Interviewer: The target is a cupin from Mycolicibacter nonchromogenicus: MWRTAAISATLAVVLAPSAGATPSDKTHGVTLSQTTGEGRDYFLREITIEPGGSTGWHWHGGTVFGVVRQGTLTHNRADCSLDGIYGPGDPMTEPGGPEHAHIGRNLGSTPVVLEAVYLLPIDAPFFEDAPDPGCGYA

The starting nanobody, numbered sequentially rather than by an antibody scheme, is: QVQLQESGGGLVEAGGSLRLSCLGSGLTVSLYNFGWFRQAPGKEREFVASILSSDGSTNYADSVKGRFTISRDNAKNTVYLQMSSLKPEDTAVYYCAGNKAGGPPVWGQGTQVTVSS

Designer: Every structure and binding effect discussed here is a computational prediction, not a measurement.

Interviewer: The binder's Gly35, in CDR1, just grazes target Ile85. With Gly35→Ser, is predicted binding increased, decreased or unchanged?

Designer: Decreased, in the prediction. No reliable pose emerges, perhaps because there is little room for a side chain. The starting design remains the incumbent, the best so far.

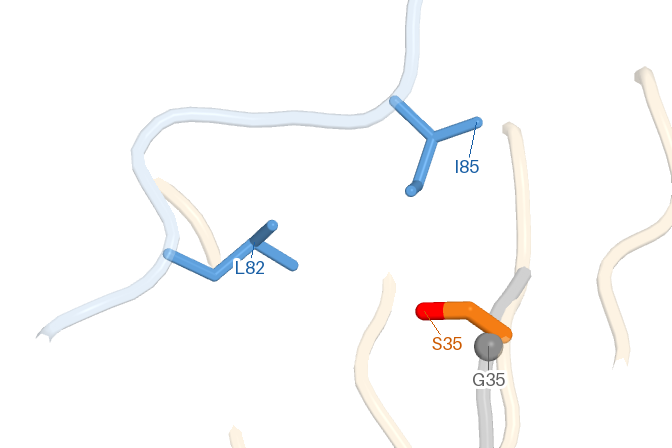
Gly35→Ser near target Leu82 and Ile85, with the old side chain gray, the new one orange and target residues blue. Here and below, any dashes link polar atoms that lie close in one sampled model; the discussion ignores those that don't recur across predictions.

Interviewer: In CDR3, Asn99 rests on target Gly84 and hydrogen-bonds to the Ile85 backbone, Ala101 meets target Asp90, and Gly103 has no lasting contact. Does Asn99→His + Ala101→Lys + Gly103→Arg help or hurt?

Designer: It hurts predicted binding, and the mutant's placement is uncertain. Added bulk or positive charge could be responsible, but no swap can be singled out.

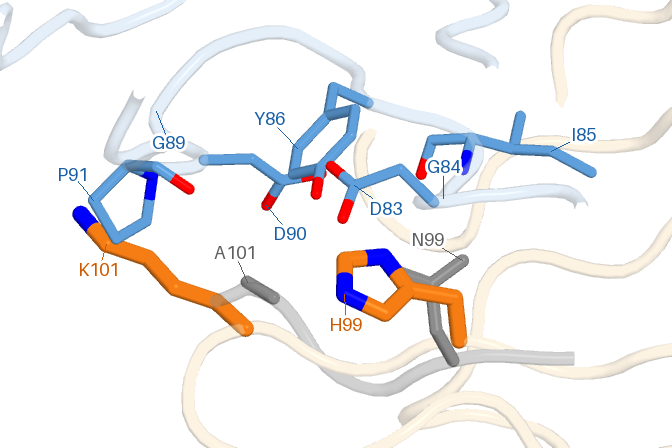
Asn99→His + Ala101→Lys overlaid on the earlier pose, near target Gly84, Ile85 and Asp90.

Interviewer: Asn33 in CDR1 lies against target Ile85, hydrogen-bonding to its backbone and to target Asp90. True or false: with Asn33→Phe, predicted binding falls short of the incumbent's.

Designer: True, it is predicted to bind less well, with no dependable pose. Phenylalanine's side chain cannot make those hydrogen bonds, a likely cost.

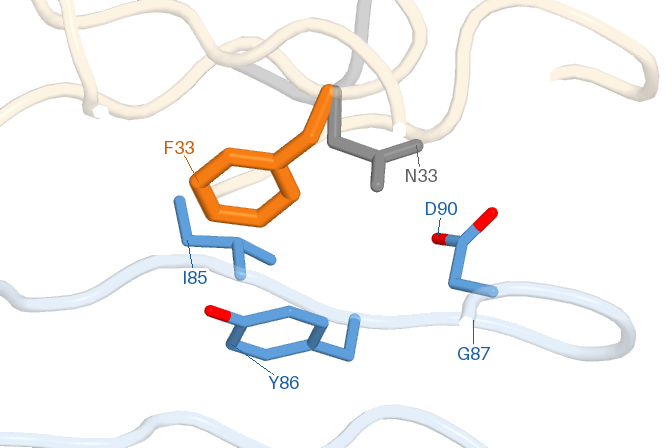
Asn33→Phe overlaid on the earlier pose, near target Ile85 and Asp90.

Interviewer: Leu52 in CDR2 sits against target Thr72 and Gly87. True or false: Leu52→Tyr would boost predicted affinity.

Designer: False; computed affinity goes down. The binding arrangement is unclear, and the ring may be too large for this spot.

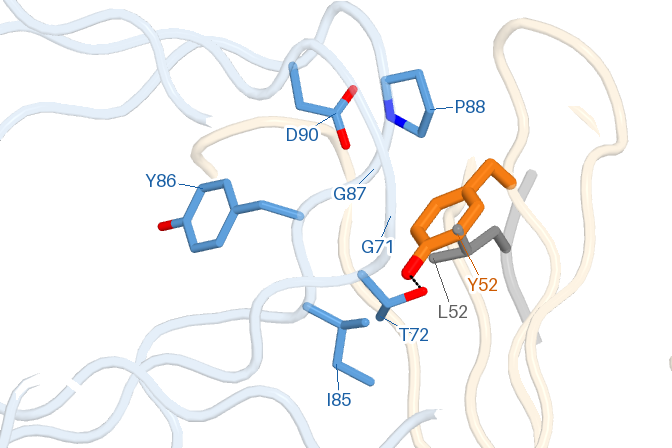
Leu52→Tyr near target Thr72, Gly87 and Pro88.

Interviewer: Back at Gly35, which skims target Ile85, how would you classify Gly35→Ala?

Designer: Predicted binding decreases, again without a trustworthy pose. Since serine also loses, even a small side chain seems unwelcome.

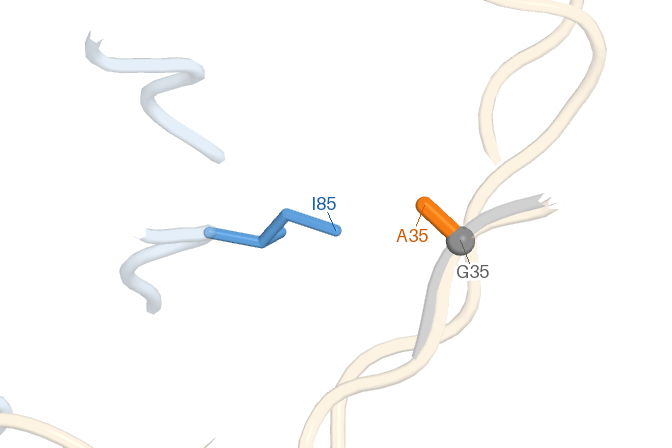
Gly35→Ala overlaid on the earlier pose, near target Ile85.

Interviewer: Does Leu52→Phe, replacing the leucine against target Thr72 and Gly87, help or hurt?

Designer: It hurts modelled binding and leaves the pose unresolved. That suggests tyrosine's trouble lies in the ring rather than just its hydroxyl.

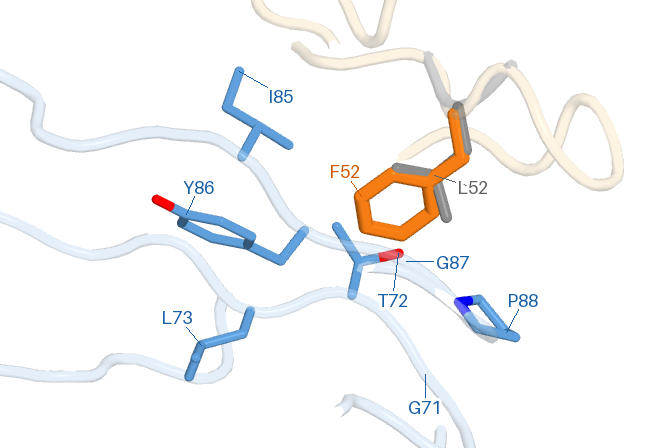
Leu52→Phe overlaid on the earlier pose, near target Thr72 and Gly87.

Interviewer: Asn59 in CDR2 hydrogen-bonds to target Thr72 and nestles against it, Leu107 and Gly108. True or false: with Asn59→Lys, predicted binding no longer matches the incumbent's.

Designer: True, weaker binding is expected, and no clear pose appears. A long, charged side chain may fit this uncharged patch poorly.

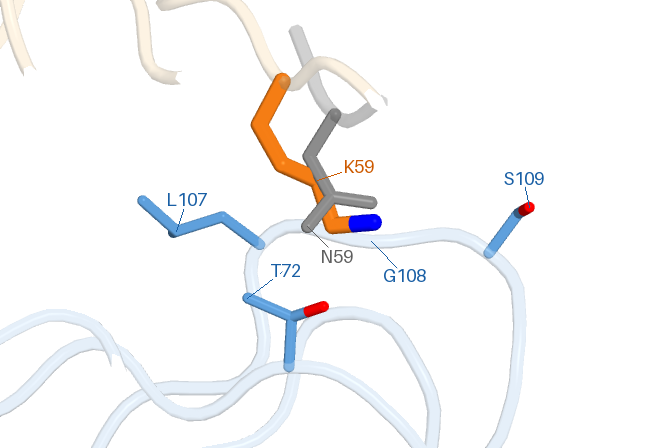
Asn59→Lys near target Thr72, Leu107 and Gly108.

Interviewer: Gly102 in CDR3 only brushes target Tyr86 and Pro91. True or false: Gly102→Leu would raise predicted affinity.

Designer: True, predicted affinity goes up, and this mutant becomes the incumbent. Leu102 settles against target Pro91 and Met92, probably burying nonpolar surface that glycine leaves open. The binder's Ala101 also reaches target Pro91, while its Asn59 loses target Leu107.

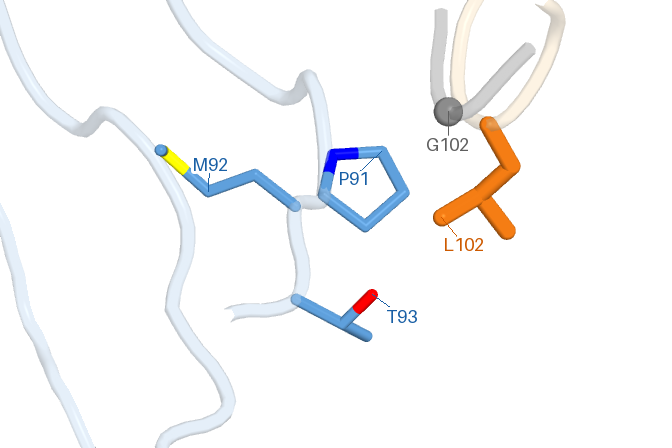
Gly102→Leu near target Pro91, Met92 and Thr93.

Interviewer: The binder's Asn59 still bonds to target Thr72 and touches Gly108. Does Asn59→Phe leave predicted binding increased, decreased or unchanged?

Designer: Greatly decreased, by prediction, with no credible pose. Alongside the lysine result, this suggests the site prefers something compact and neutral.

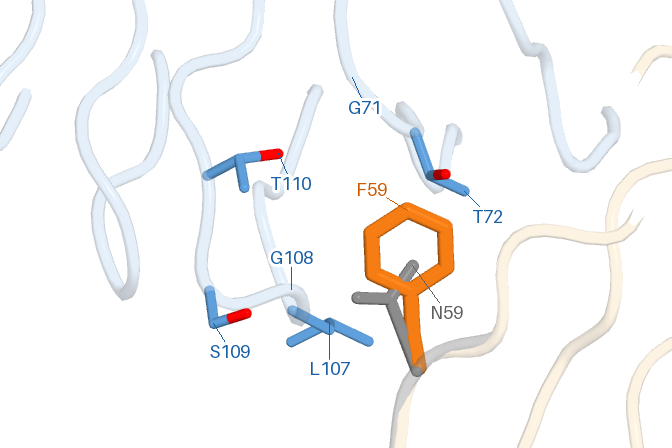
Asn59→Phe overlaid on the earlier pose, near target Thr72, Leu107 and Gly108.

Interviewer: Ser53 in CDR2 has no consistent contact with the target. Does Ser53→Arg help or hurt?

Designer: It helps predicted binding greatly. Arg53 forms a salt bridge with target Asp90, apparently supplying the reach and positive charge that serine lacks. It joins Leu102 in the incumbent.

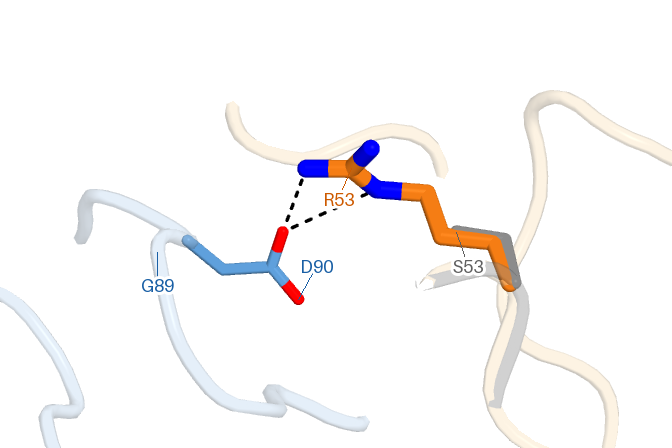
Ser53→Arg near target Gly89 and Asp90.

Interviewer: The binder's Phe34 in CDR1 and Ser54 in CDR2 graze target Ile85 and Pro88 respectively, while Leu102 leans on target Pro91. True or false: Phe34→Tyr + Ser54→His + Leu102→Ala puts predicted binding below the incumbent's.

Designer: True, it is modelled to bind less well. Tyr34 and His54 stay marginal, and Ala102 scarcely reaches target Pro91, although the binder's Phe37 gains target Ile85. Losing leucine's packing is a plausible cause, but it is not isolated here.

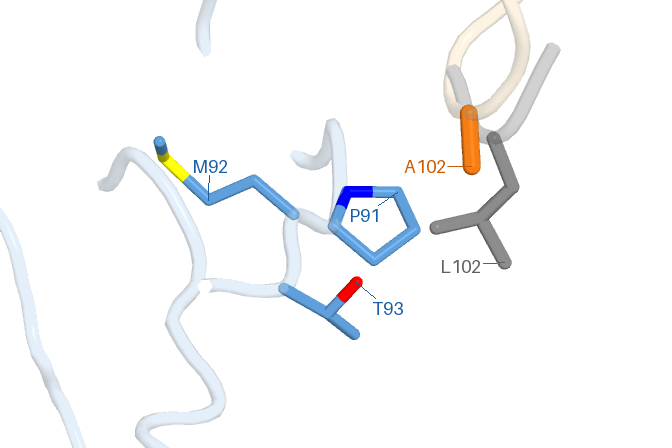
Leu102→Ala near target Pro91, Met92 and Thr93.

Interviewer: Ser54 skims target Pro88, CDR3's Ala97 skims target Leu82, and Asn99 lies on target Gly84 and Ile85, bonding to the latter's backbone. True or false: Ser54→Ala + Ala97→Ser + Asn99→Ser would boost predicted affinity.

Designer: False; predicted affinity drops. Ser97 and Ser99 preserve the old contacts, and Phe37 gains target Ile85, but Ala54 has no stable contact and Ala101 loses target Asp90. These small shifts don't clearly explain the result.

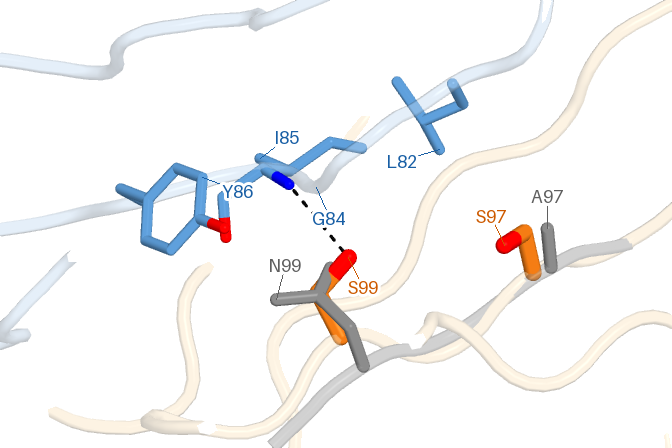
Ala97→Ser + Asn99→Ser near target Leu82, Gly84 and Ile85.

Interviewer: Asn33 still hydrogen-bonds to target Asp90 and the Ile85 backbone. How do you classify Asn33→Trp?

Designer: Computed binding is sharply decreased, with no convincing placement. As with phenylalanine, the ring probably sacrifices those bonds and crowds the target strand.

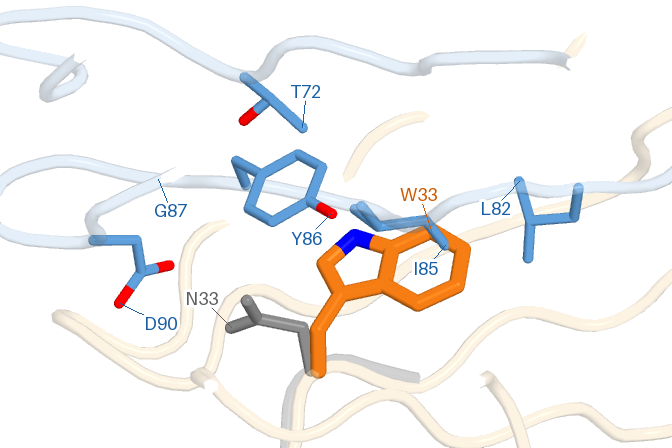
Asn33→Trp overlaid on the earlier pose, near target Ile85 and Asp90.

Interviewer: Asn99 holds target Gly84 and Ile85, Ala101 meets target Asp90 and Pro91, and Leu102 shares that proline. Does Asn99→Asp + Ala101→Gln + Leu102→Met help or hurt?

Designer: It hurts predicted binding. Asp99 keeps target Gly84 and the backbone bond but stops packing against Ile85, which the binder's Phe37 now touches. Gln101 bonds to that same backbone and contacts target Tyr86 and Asp90, while Met102 finds no steady partner. Lost packing at target Pro91, or added negative charge near target aspartates, may outweigh the gains.

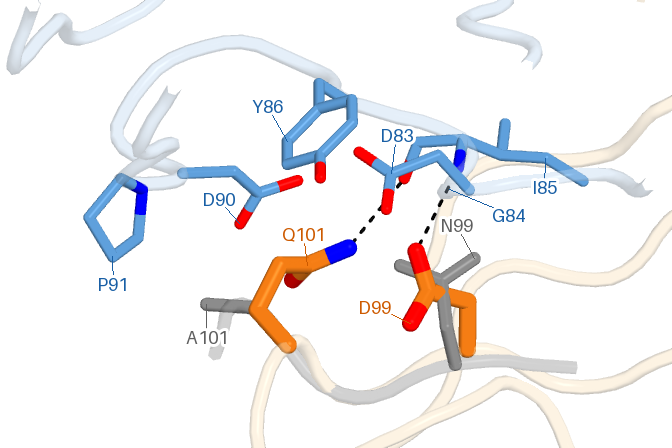
Asn99→Asp + Ala101→Gln near target Gly84, Ile85, Tyr86 and Asp90.

Interviewer: CDR3's Pro105 rests on target Leu82 and Asp83, while Asn59 and Asn99 hydrogen-bond to target Thr72 and Ile85 respectively. True or false: Asn59→Leu + Asn99→Glu + Pro105→Asn trails the incumbent in predicted binding.

Designer: True, it is expected to bind far less well, and its pose is undetermined. Replacing both compact asparagines may be costly, though the three effects can't be separated.

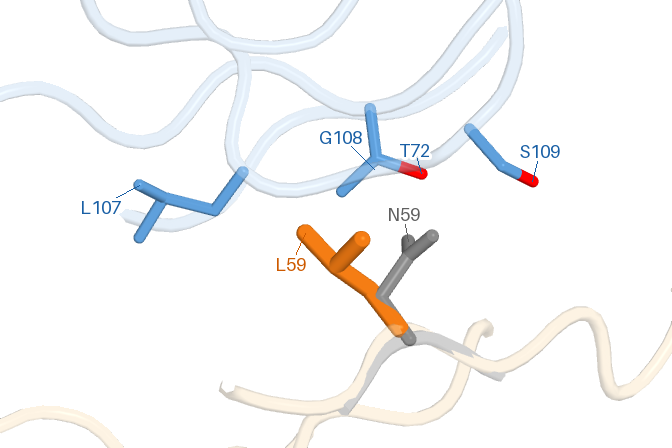
Asn59→Leu overlaid on the earlier pose, near target Thr72, Leu107 and Gly108.

Interviewer: CDR2's Ser50 brushes target Thr72 and Ile85, Leu52 sits on target Thr72 and Gly87, and Pro105 on target Leu82 and Asp83. True or false: Ser50→Ile + Leu52→Pro + Pro105→Met would boost predicted affinity.

Designer: True, computed affinity rises, and all three swaps are kept. Ile50 presses on target Ile85, Met105 spans target Leu82, Asp83 and Gly84, and Pro52 only grazes leucine's former partners. Asn59 regains target Leu107 but loses its bond to Thr72, Leu102 regains target Met92, and framework Glu44 leaves target Cys135. Better nonpolar packing may explain the gain, but no single swap can take credit.

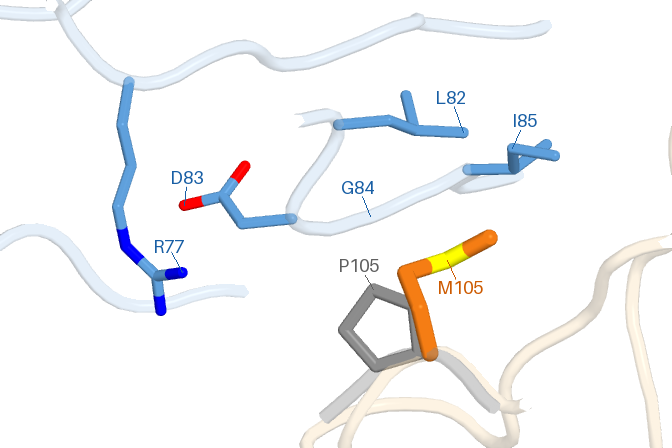
Pro105→Met near target Leu82, Asp83 and Gly84.

Interviewer: Which design is best overall?

Designer: The one carrying Ser50→Ile + Leu52→Pro + Ser53→Arg + Gly102→Leu + Pro105→Met. It has a confidently modelled interface and is predicted to bind far better than the start.

Its sequence is: QVQLQESGGGLVEAGGSLRLSCLGSGLTVSLYNFGWFRQAPGKEREFVAIIPRSDGSTNYADSVKGRFTISRDNAKNTVYLQMSSLKPEDTAVYYCAGNKALGPMVWGQGTQVTVSS

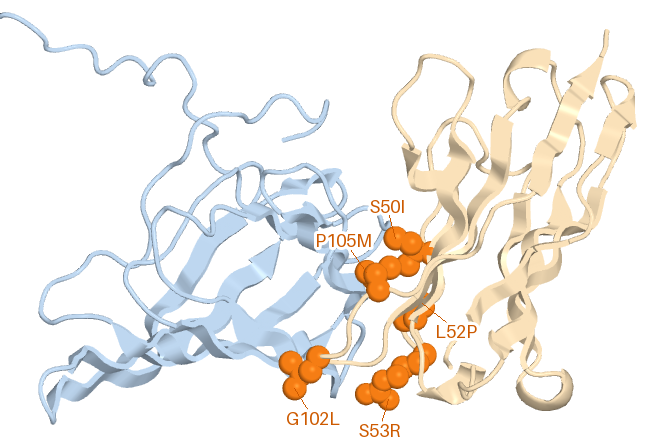
The whole final complex, target pale blue and binder pale orange, with side chains that differ from the start as orange spheres.

Interviewer: What does this target want from a binder?

Designer: The predictions favor covering the target from Leu82 to Met92. At the center, the binder's Asn33 and Asn99 hydrogen-bond to the target's Ile85 backbone. The clearest gains come from a long, positive Arg53 pairing with target Asp90 and a nonpolar Leu102 over target Pro91 and Met92, next to the binder's small Ala101.

Nonpolar Ile50 and Met105 are favored as a set with Pro52. Framework Phe37 and Trp107 cover target Leu82, and Phe47 and compact Asn59 meet target Leu107. The binder's Ser54 hydrogen-bonds to the target's Pro88 backbone, and its Ser57 to target Thr72 and Thr110.

On the binder, the predictions favor keeping Gly35 and avoiding aromatic rings at 33, 52 and 59, or lysine at 59. Replacing Asn99 also looks unfavorable, though that evidence comes only from combined swaps.